# Fitting a nanobody to PTS transporter subunit EIIB

The nanobody covers a patch of PTS transporter subunit EIIB where a short helix runs into a strand, with a neighbouring strand and loop on one side and the C-terminal end on the other. Nothing here has been tested in the lab: structures and effects on binding alike come from computation.

Target sequence: MNVHEAEKWLSALGGRANVLQLDAVAMTRLRVELGDGSVLSESQLTALGCQGVSQLESGVWHLLIGDKASGLGEALE

Starting nanobody: QVQLVESGGGLVQAGGSLRLSCAASGSTISGKRAGWYRQAPGKQRELVAAINSYGDIYYADSVKGRFTLSRDNAKNTVYLQMNSLKPEDTAVYYCNVYESGSYWGQGTQVTVSS

Modelled complex:
């Protein structure tokens, strides 16, 4: 995962300040807690390789991104 | 491992102020996501304010300009200063810290009378 791809992901998540917490989980997913979840765009996430979005609870989503999840989590930390 | 003790809730008239405290033990909160959610009867729990691991603070639109989140690392405590309170702020307020998983306090009731 390069810096430019990581920056595109941050932008899709609403910027650094909007990302309250981010973790790679289950090898294939990112768990994100966002301040404003309304920034999530299906088309933008799909263009980045996201295959699905599930809301776990208020403010928390799982993004299915496949086996690049751990690399992206590390790059964004 | 992390234990959170909330305090500072109570009954207050509209326009008043309260300061909530969340004292953490079992781990330091410096550099970690910490903040507050609230839940009113019949509503979903909603984010109020949080500080992320980089030190950025996010506020929900409904509380911006009225609430201030702060952290005292020496006391291992997170504060929520709530000013200009409205009846709509009535809820149970929960402190929430993330460290390899989410930790929650038991909640403190805030009731704002008109």
């Amino acid at each position: 995962m390069n810096v430019h791809e990581a920056e595109k992901w941050l932008s899709a998540l609403g910027g650094r300040a909007n990302v309250l917490q981010l973790d790679a989980v289950a090898m294939t997913r990112l768990r994100v807690e966002l301040g404003d979840g309304s920034v999530l765009s299906e088309s933008q996430l799909t263009a980045l390789g996201c295959q699905g979005v599930s809301q776990l609870e208020s403010g928390v989503w799982h993004l299915l991104i496949g086996d690049k999840a751990s690399g992206l989590g590390e790059a964004l930390e | 491992q992390v234990q959170l003790v909330e305090s500072g809730g109570g009954l207050v008239q509209a326009g008043g102020s309260l300061r909530l405290s969340c004292a953490a033990s079992g781990s330091t909160i410096s550099g970690k996501r910490a903040g507050w959610y609230r839940q009113a009867p019949g509503k979903q729990r909603e984010l109020v304010a949080a500080i992320n691991s980089y030190g950025d603070i996010y506020y929900a639109d409904s509380v911006k300009g009225r609430f201030t989140l702060s952290r005292d690392n020496a006391k291992n405590t997170v504060y929520l200063q709530m000013n200009s309170l409205k009846p709509e702020d009535t809820a149970v307020y929960y402190c929430n810290v993330y460290e390899s998983g989410s930790y929650w306090g038991q909640g403190t009731q805030v009731t704002v009378s008109s």

An exposed leucine, the target's L20, lies in the middle of the patch, flanked by R16 and L76 on one side and D23, R31 and E33 on the other. Numbering runs sequentially along each chain rather than following an antibody scheme. Substitutions always belong to the binder, and each design is built from, and compared with, the best design so far.

## 1. Y54W and S102A

Problem: What happens with Y54W in CDR2 and S102A in CDR3?

Solution: Computed binding goes up. The binder's Y54 hydrogen-bonds to the target's R16 and L76 backbone and lies against R16 and E77. Tryptophan keeps the backbone bond and spreads over R16, V19 and L76, whose nonpolar parts plausibly suit a broader ring. A102 gives up serine's hydrogen bond to the target's R31. Neither substitution can be credited alone, and both are carried forward.

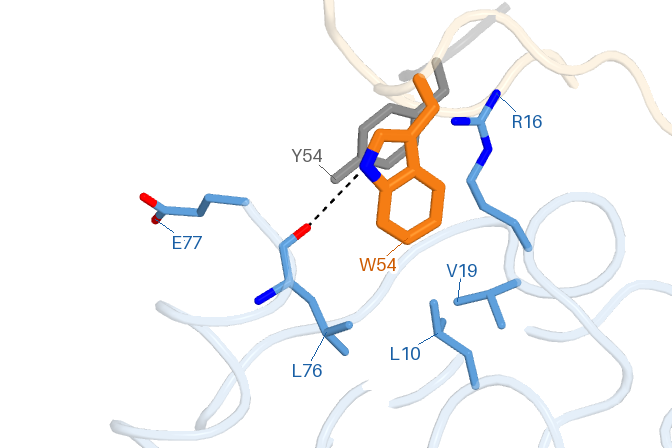
Y54W is shown near the target's R16, V19 and L76, with the old side chain gray, the new one orange and target residues blue. The close-ups each come from a single predicted structure, whose polar contacts are dashed; only those that persist from model to model count as bonds in the text.

## 2. N52H, D56G and Y98N

Problem: How does the binder fare with N52H and D56G in CDR2, plus Y98N in CDR3?

Solution: It is a much poorer predicted binder, with no reliable placement on the target. Beforehand, N52 hydrogen-bonds to the target's backbone at R16 and V19, D56 forms a salt bridge with R16, and Y98 hydrogen-bonds to D23. Any of these could be the costly one to disturb. The set is dropped.

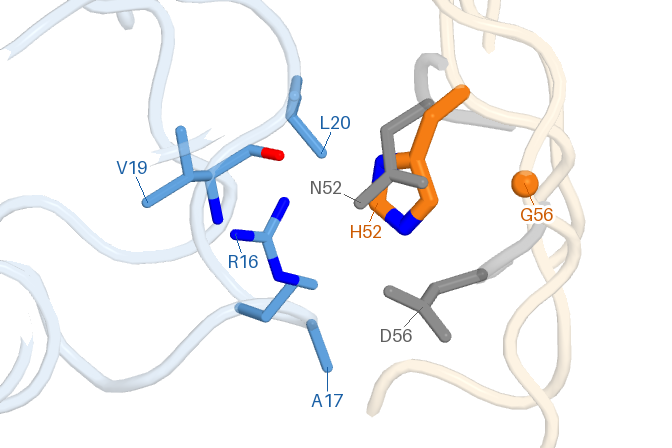
N52H and D56G are shown with the target's R16, A17, V19 and L20.

## 3. Y58F

Problem: What does Y58F, which removes a hydroxyl from CDR2, do?

Solution: Computed binding holds about level. Tyrosine rests on the target's L20 and G35, and phenylalanine does too, while also touching N18 and D36. The shared ring seems to matter more than the hydroxyl. Y58 stays for now.

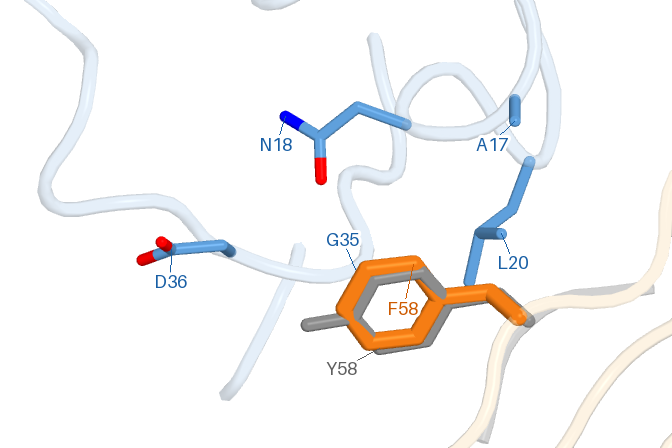
Y58F is drawn beside the target's N18, L20, G35 and D36.

## 4. R33V and Y98W

Problem: What follows from R33V in CDR1 together with Y98W?

Solution: The predicted effect is strongly negative, and the binder's position becomes uncertain. Valine cannot make the salt bridge that the binder's R33 forms with the target's E33. Tryptophan may fit badly where Y98 lies across the target's Q21, D23 and R31. The blame cannot be divided, and neither is kept.

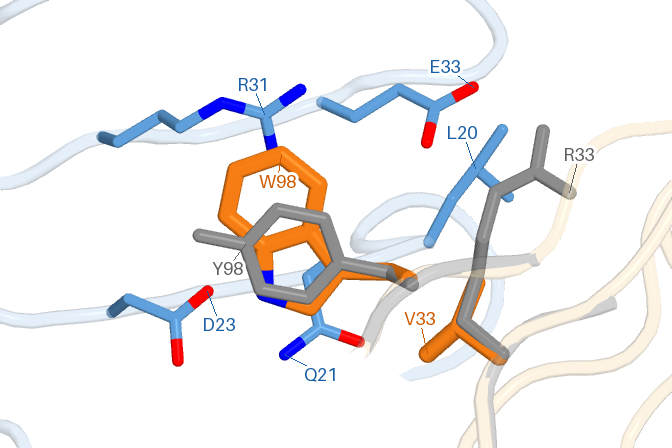
Y98W and R33V, laid onto the earlier design's pose, appear with the target's L20, Q21, D23, R31 and E33.

## 5. A50G, Y58K and Y98H

Problem: Where do A50G, Y58K and Y98H take the design?

Solution: Computed binding falls sharply, leaving no dependable complex to inspect. The binder's A50 and Y58 both touch the target's L20, so deleting a methyl and trading a ring for a charge may uncover that leucine. Histidine at 98 may also be too short to reach the target's D23. All are discarded.

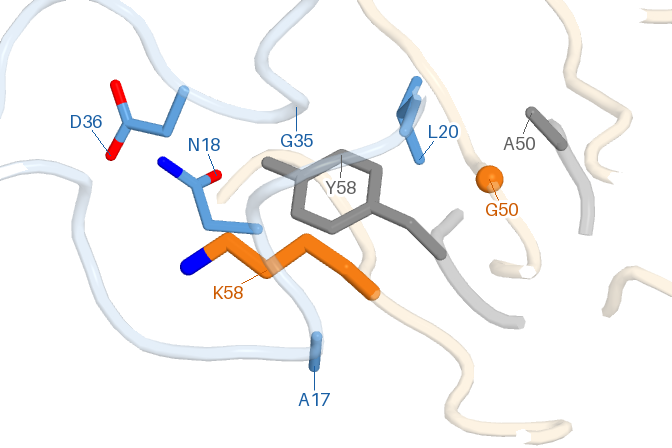
Y58K and A50G are shown around the target's N18, L20 and G35.

## 6. N52W

Problem: What is the effect of N52W on its own?

Solution: The design is a far poorer predicted binder and finds no convincing pose. The binder's N52 sits against the target's L20, its small amide bonded to the backbone of R16 and V19. Tryptophan is probably too bulky for this spot and unable to reproduce those bonds. N52 remains.

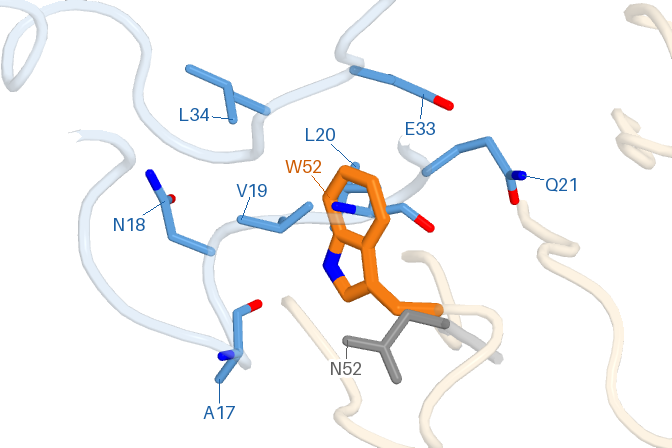
N52W, overlaid on the earlier design's pose, is drawn with the target's A17, N18, V19 and L20.

## 7. N52Y, D56S and Y58L

Problem: How do N52Y, D56S and Y58L, all in CDR2, work out?

Solution: Computed binding drops steeply, and the docking can no longer be trusted. Another large ring replaces the amide at 52, which may be enough to explain it. Serine also removes the charge facing the target's R16, and leucine replaces the flat ring over L20 and G35. None is retained.

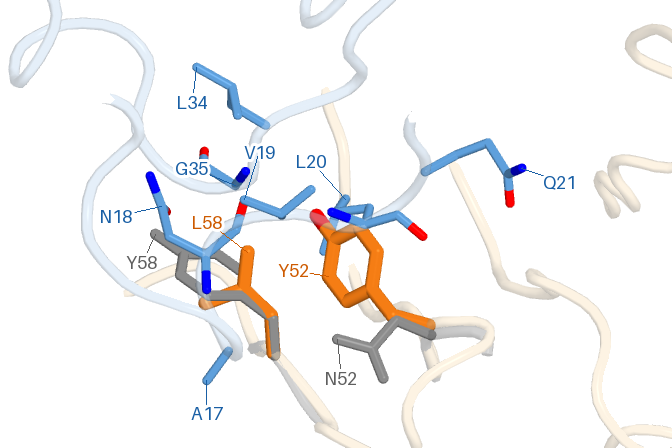
N52Y and Y58L are placed on the earlier design's pose near the target's N18, V19, L20 and G35.

## 8. S53K, Y58F and E99V

Problem: What comes of S53K and Y58F in CDR2 with E99V in CDR3?

Solution: The predicted effect is positive. S53 only grazes the target's L20, whereas the longer lysine hydrogen-bonds to the L76 backbone, a bond that the binder's W54 now loses. F58 again adds contact with the target's N18 and D36. Position 99 has no lasting target contact before or after. The source of the gain is unclear, and all three are carried forward.

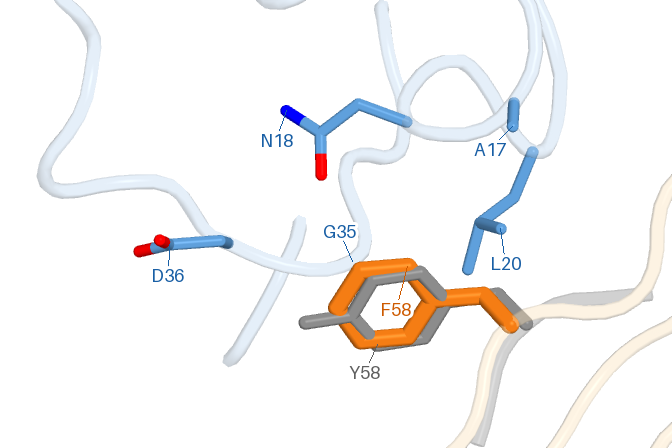
Y58F appears with the target's A17, N18, L20, G35 and D36.

## 9. W54D

Problem: What does W54D do, given the target's nearby R16?

Solution: Computed binding goes down. Aspartate forms a salt bridge with R16 but gives up tryptophan's cover of R16, V19 and L76. The binder's D56 loses its own bridge to R16, K53 leaves the L76 backbone and ends up near the like charge of R16, and F58 slips off L20. The new ion pair apparently cannot repay these losses, so W54 stays.

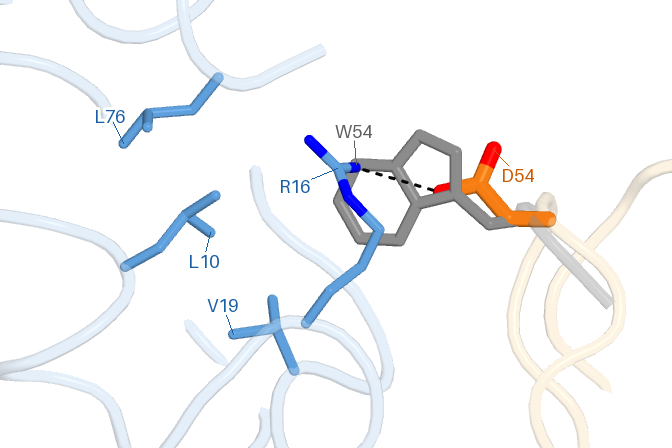
W54D is shown with the target's L10, R16, V19 and L76.

## 10. F58Y

Problem: What happens when F58Y restores the hydroxyl?

Solution: The predicted effect is roughly neutral. Tyrosine keeps the target's L20 and G35 beneath its ring and lets go of N18 and D36. As in design 3, either ring serves, and F58 is left in place.

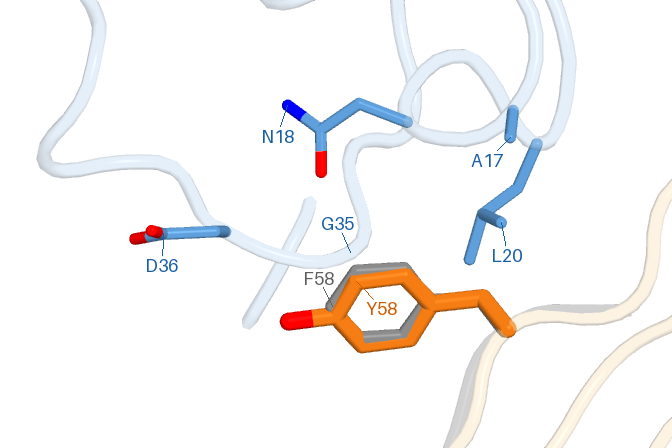
F58Y is drawn near the target's N18, L20, G35 and D36.

## 11. K53S

Problem: How does the design respond to K53S?

Solution: Computed binding is essentially unchanged. The hydrogen bond to the target's L76 backbone disappears, and serine merely brushes L20. A flexible lysine may earn little from such a bond. K53 stays, but neither it nor F58 is individually needed for the gain in design 8. E99V could contribute, though it is never tried alone.

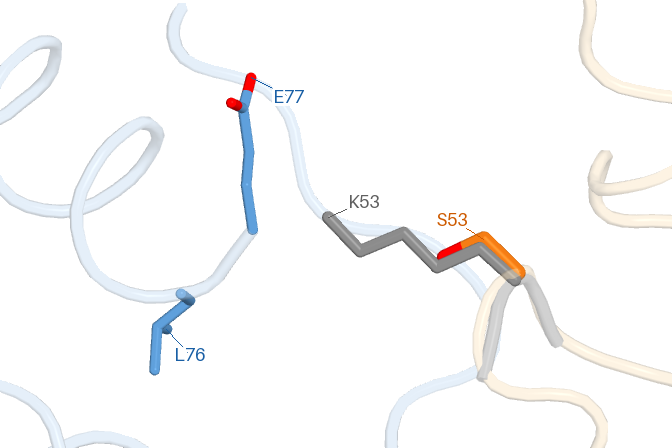
K53S is shown beside the target's L76 and E77.

## 12. R33L and D56E

Problem: What do R33L and D56E do together?

Solution: They make a poorer predicted binder. Leucine still touches the target's L20 but loses Q21 and the salt bridge to E33. E56 lies against the target's R16 and A17 without aspartate's salt bridge. W54 regains its bond to the L76 backbone, while framework residues Y37, R45 and L47 each lose contact. The broken ion pairs are a likely cause, and both substitutions are set aside.

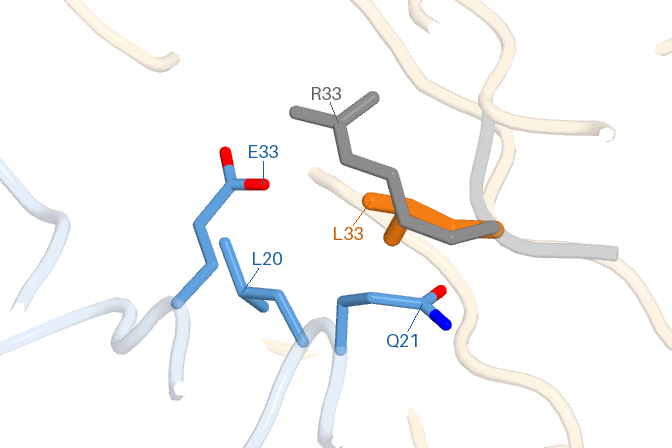
R33L appears with the target's L20, Q21 and E33.

## 13. R33K

Problem: What is the result of R33K alone?

Solution: This design is a better predicted binder. Lysine keeps the salt bridge to the target's E33 and the contact with L20, though not Q21. The binder's Y37 and Y98 lie less closely against E33 and D23, respectively, and its R45 loses a backbone hydrogen bond with the target's S58. These contacts do not explain the gain, although a slimmer cation may simply fit better. K33 is carried forward.

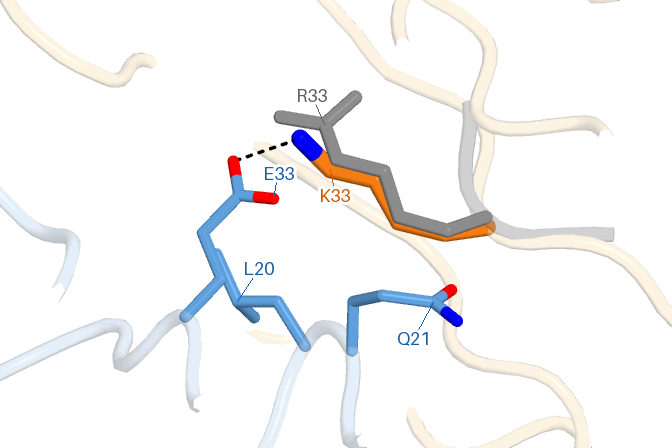
R33K is drawn with the target's L20, Q21 and E33.

## 14. N52D, F58I and Y98Q

Problem: How does the combination of N52D, F58I and Y98Q perform?

Solution: The predicted effect is heavily negative, with no credible binding pose. Aspartate matches asparagine's size but cannot donate hydrogen bonds to the target's backbone carbonyls. The binder also loses its rings over the target's L20 and Q21. Any of these could be responsible, and none is adopted.

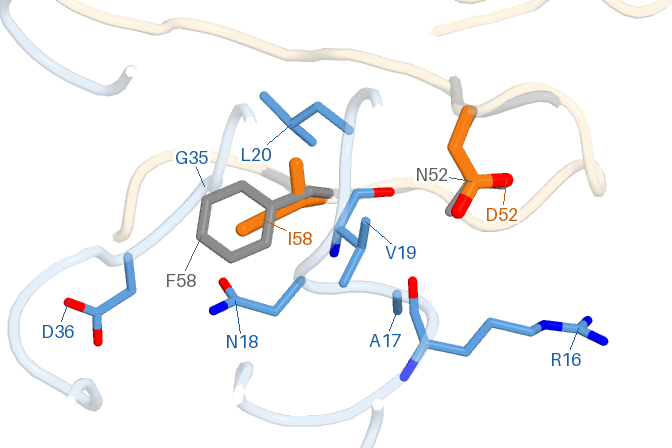
F58I and N52D, superimposed on the earlier design's pose, are shown with the target's R16, V19, L20 and G35.

## 15. S100G, G101R and A102N

Problem: What do S100G, G101R and A102N in CDR3 change?

Solution: Computed binding stays about the same. Positions 100 and 101 make no persistent target contact in either form. N102 adds a hydrogen bond to the target's E33, Y98 trades packing against R31 for D23, and L47 loses touch with G35. This stretch seems tolerant, but the substitutions are not kept.

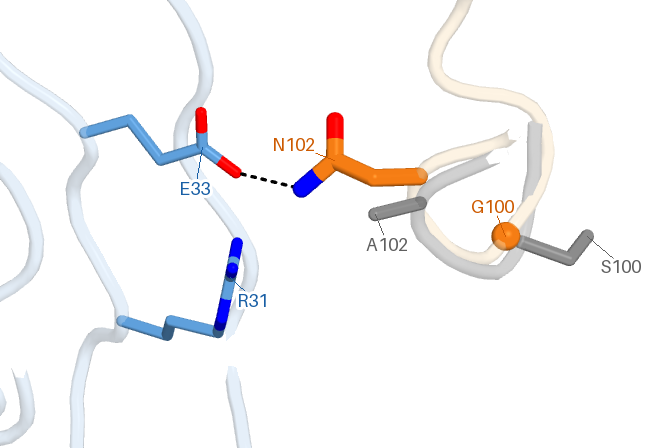
A102N and S100G are shown with the target's R31 and E33.

## 16. W54E

Problem: How does W54E, with a longer acid than aspartate, fare?

Solution: Computed binding goes down a long way. Glutamate lies along the target's R16 and pairs with its charge, but leaves V19 and L76 uncovered. Once again the binder's D56 loses its salt bridge and K53 its backbone bond. Both acids seem to displace an existing ion pair while sacrificing nonpolar contact. W54 is retained.

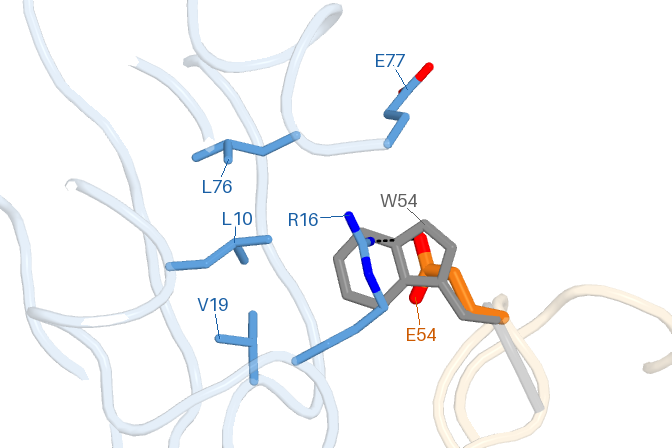
W54E is drawn among the target's R16, V19, L76 and E77.

## 17. K33R, K53S and F58Y

Problem: What happens when K33R, K53S and F58Y restore three starting residues?

Solution: The predicted effect is negative. The binder's R33 keeps the bridge to the target's E33 and regains Q21, while its R45 picks up the target's E57 and S58. S53 loses the L76 bond, and Y58 gives up N18 and D36. Since those two reversals are each neutral alone, K33R is the likeliest cause, in line with design 13. The set is dropped.

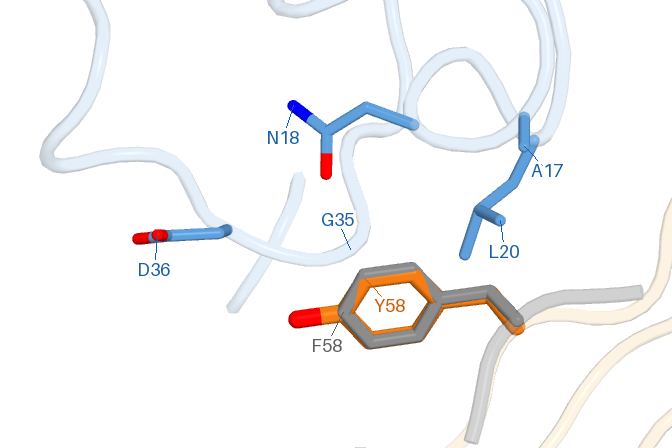
F58Y is shown with the target's A17, N18, L20, G35 and D36.

## 18. Y98L

Problem: What does Y98L do by itself?

Solution: The result is a poorer predicted binder. Leucine still touches the target's Q21 but loses tyrosine's contact with R31 and hydrogen bond to D23. The binder's L47 also comes off G35. This polar strip of the target appears to suit a ring tipped with a hydroxyl, so Y98 stays.

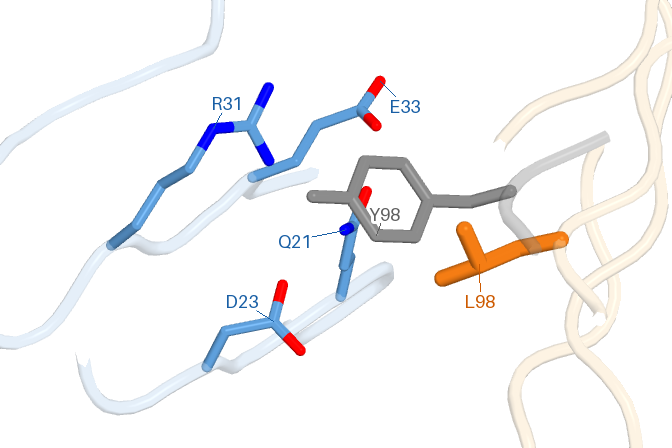
Y98L appears with the target's Q21, D23, R31 and E33.

## The best design overall

Design 13 finishes on top, a far better predicted binder than the start, with a confidently modelled interface. It carries R33K, S53K, Y54W, Y58F, E99V and S102A.

Final nanobody: QVQLVESGGGLVQAGGSLRLSCAASGSTISGKKAGWYRQAPGKQRELVAAINKWGDIFYADSVKGRFTLSRDNAKNTVYLQMNSLKPEDTAVYYCNVYVSGAYWGQGTQVTVSS

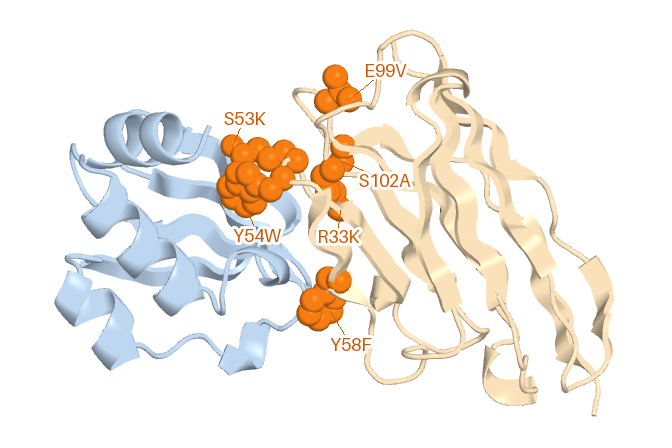
The whole final complex is shown with the target pale blue, the binder pale orange and the side chains that differ from the start as orange spheres.

## What this target wants from a binder

The predictions favor enclosing the target's L20 with the binder's L47, a small A50 and an aromatic ring at 58, either phenylalanine or tyrosine. Beside these, they favor asparagine at 52 to bond with the target's backbone. Every replacement there fares much worse in the models, although only tryptophan is tried alone.

Around the target's R16, the preferred arrangement is tryptophan at 54, also covering V19 and L76, with aspartate at 56 supplying the charge. Across the patch, the predictions favor a cation at binder position 33, lysine over arginine, facing the target's E33, which also hydrogen-bonds to the binder's Y37. Tyrosine at 98 is favored for spanning the target's Q21, R31 and D23.

Positions 53 and 100 to 102 look more forgiving. The predictions argue against bulk at 52, acids at 54 and losing the tyrosine at 98, and, from combined substitutions only, against uncharged residues at 33 or nonaromatic ones at 58.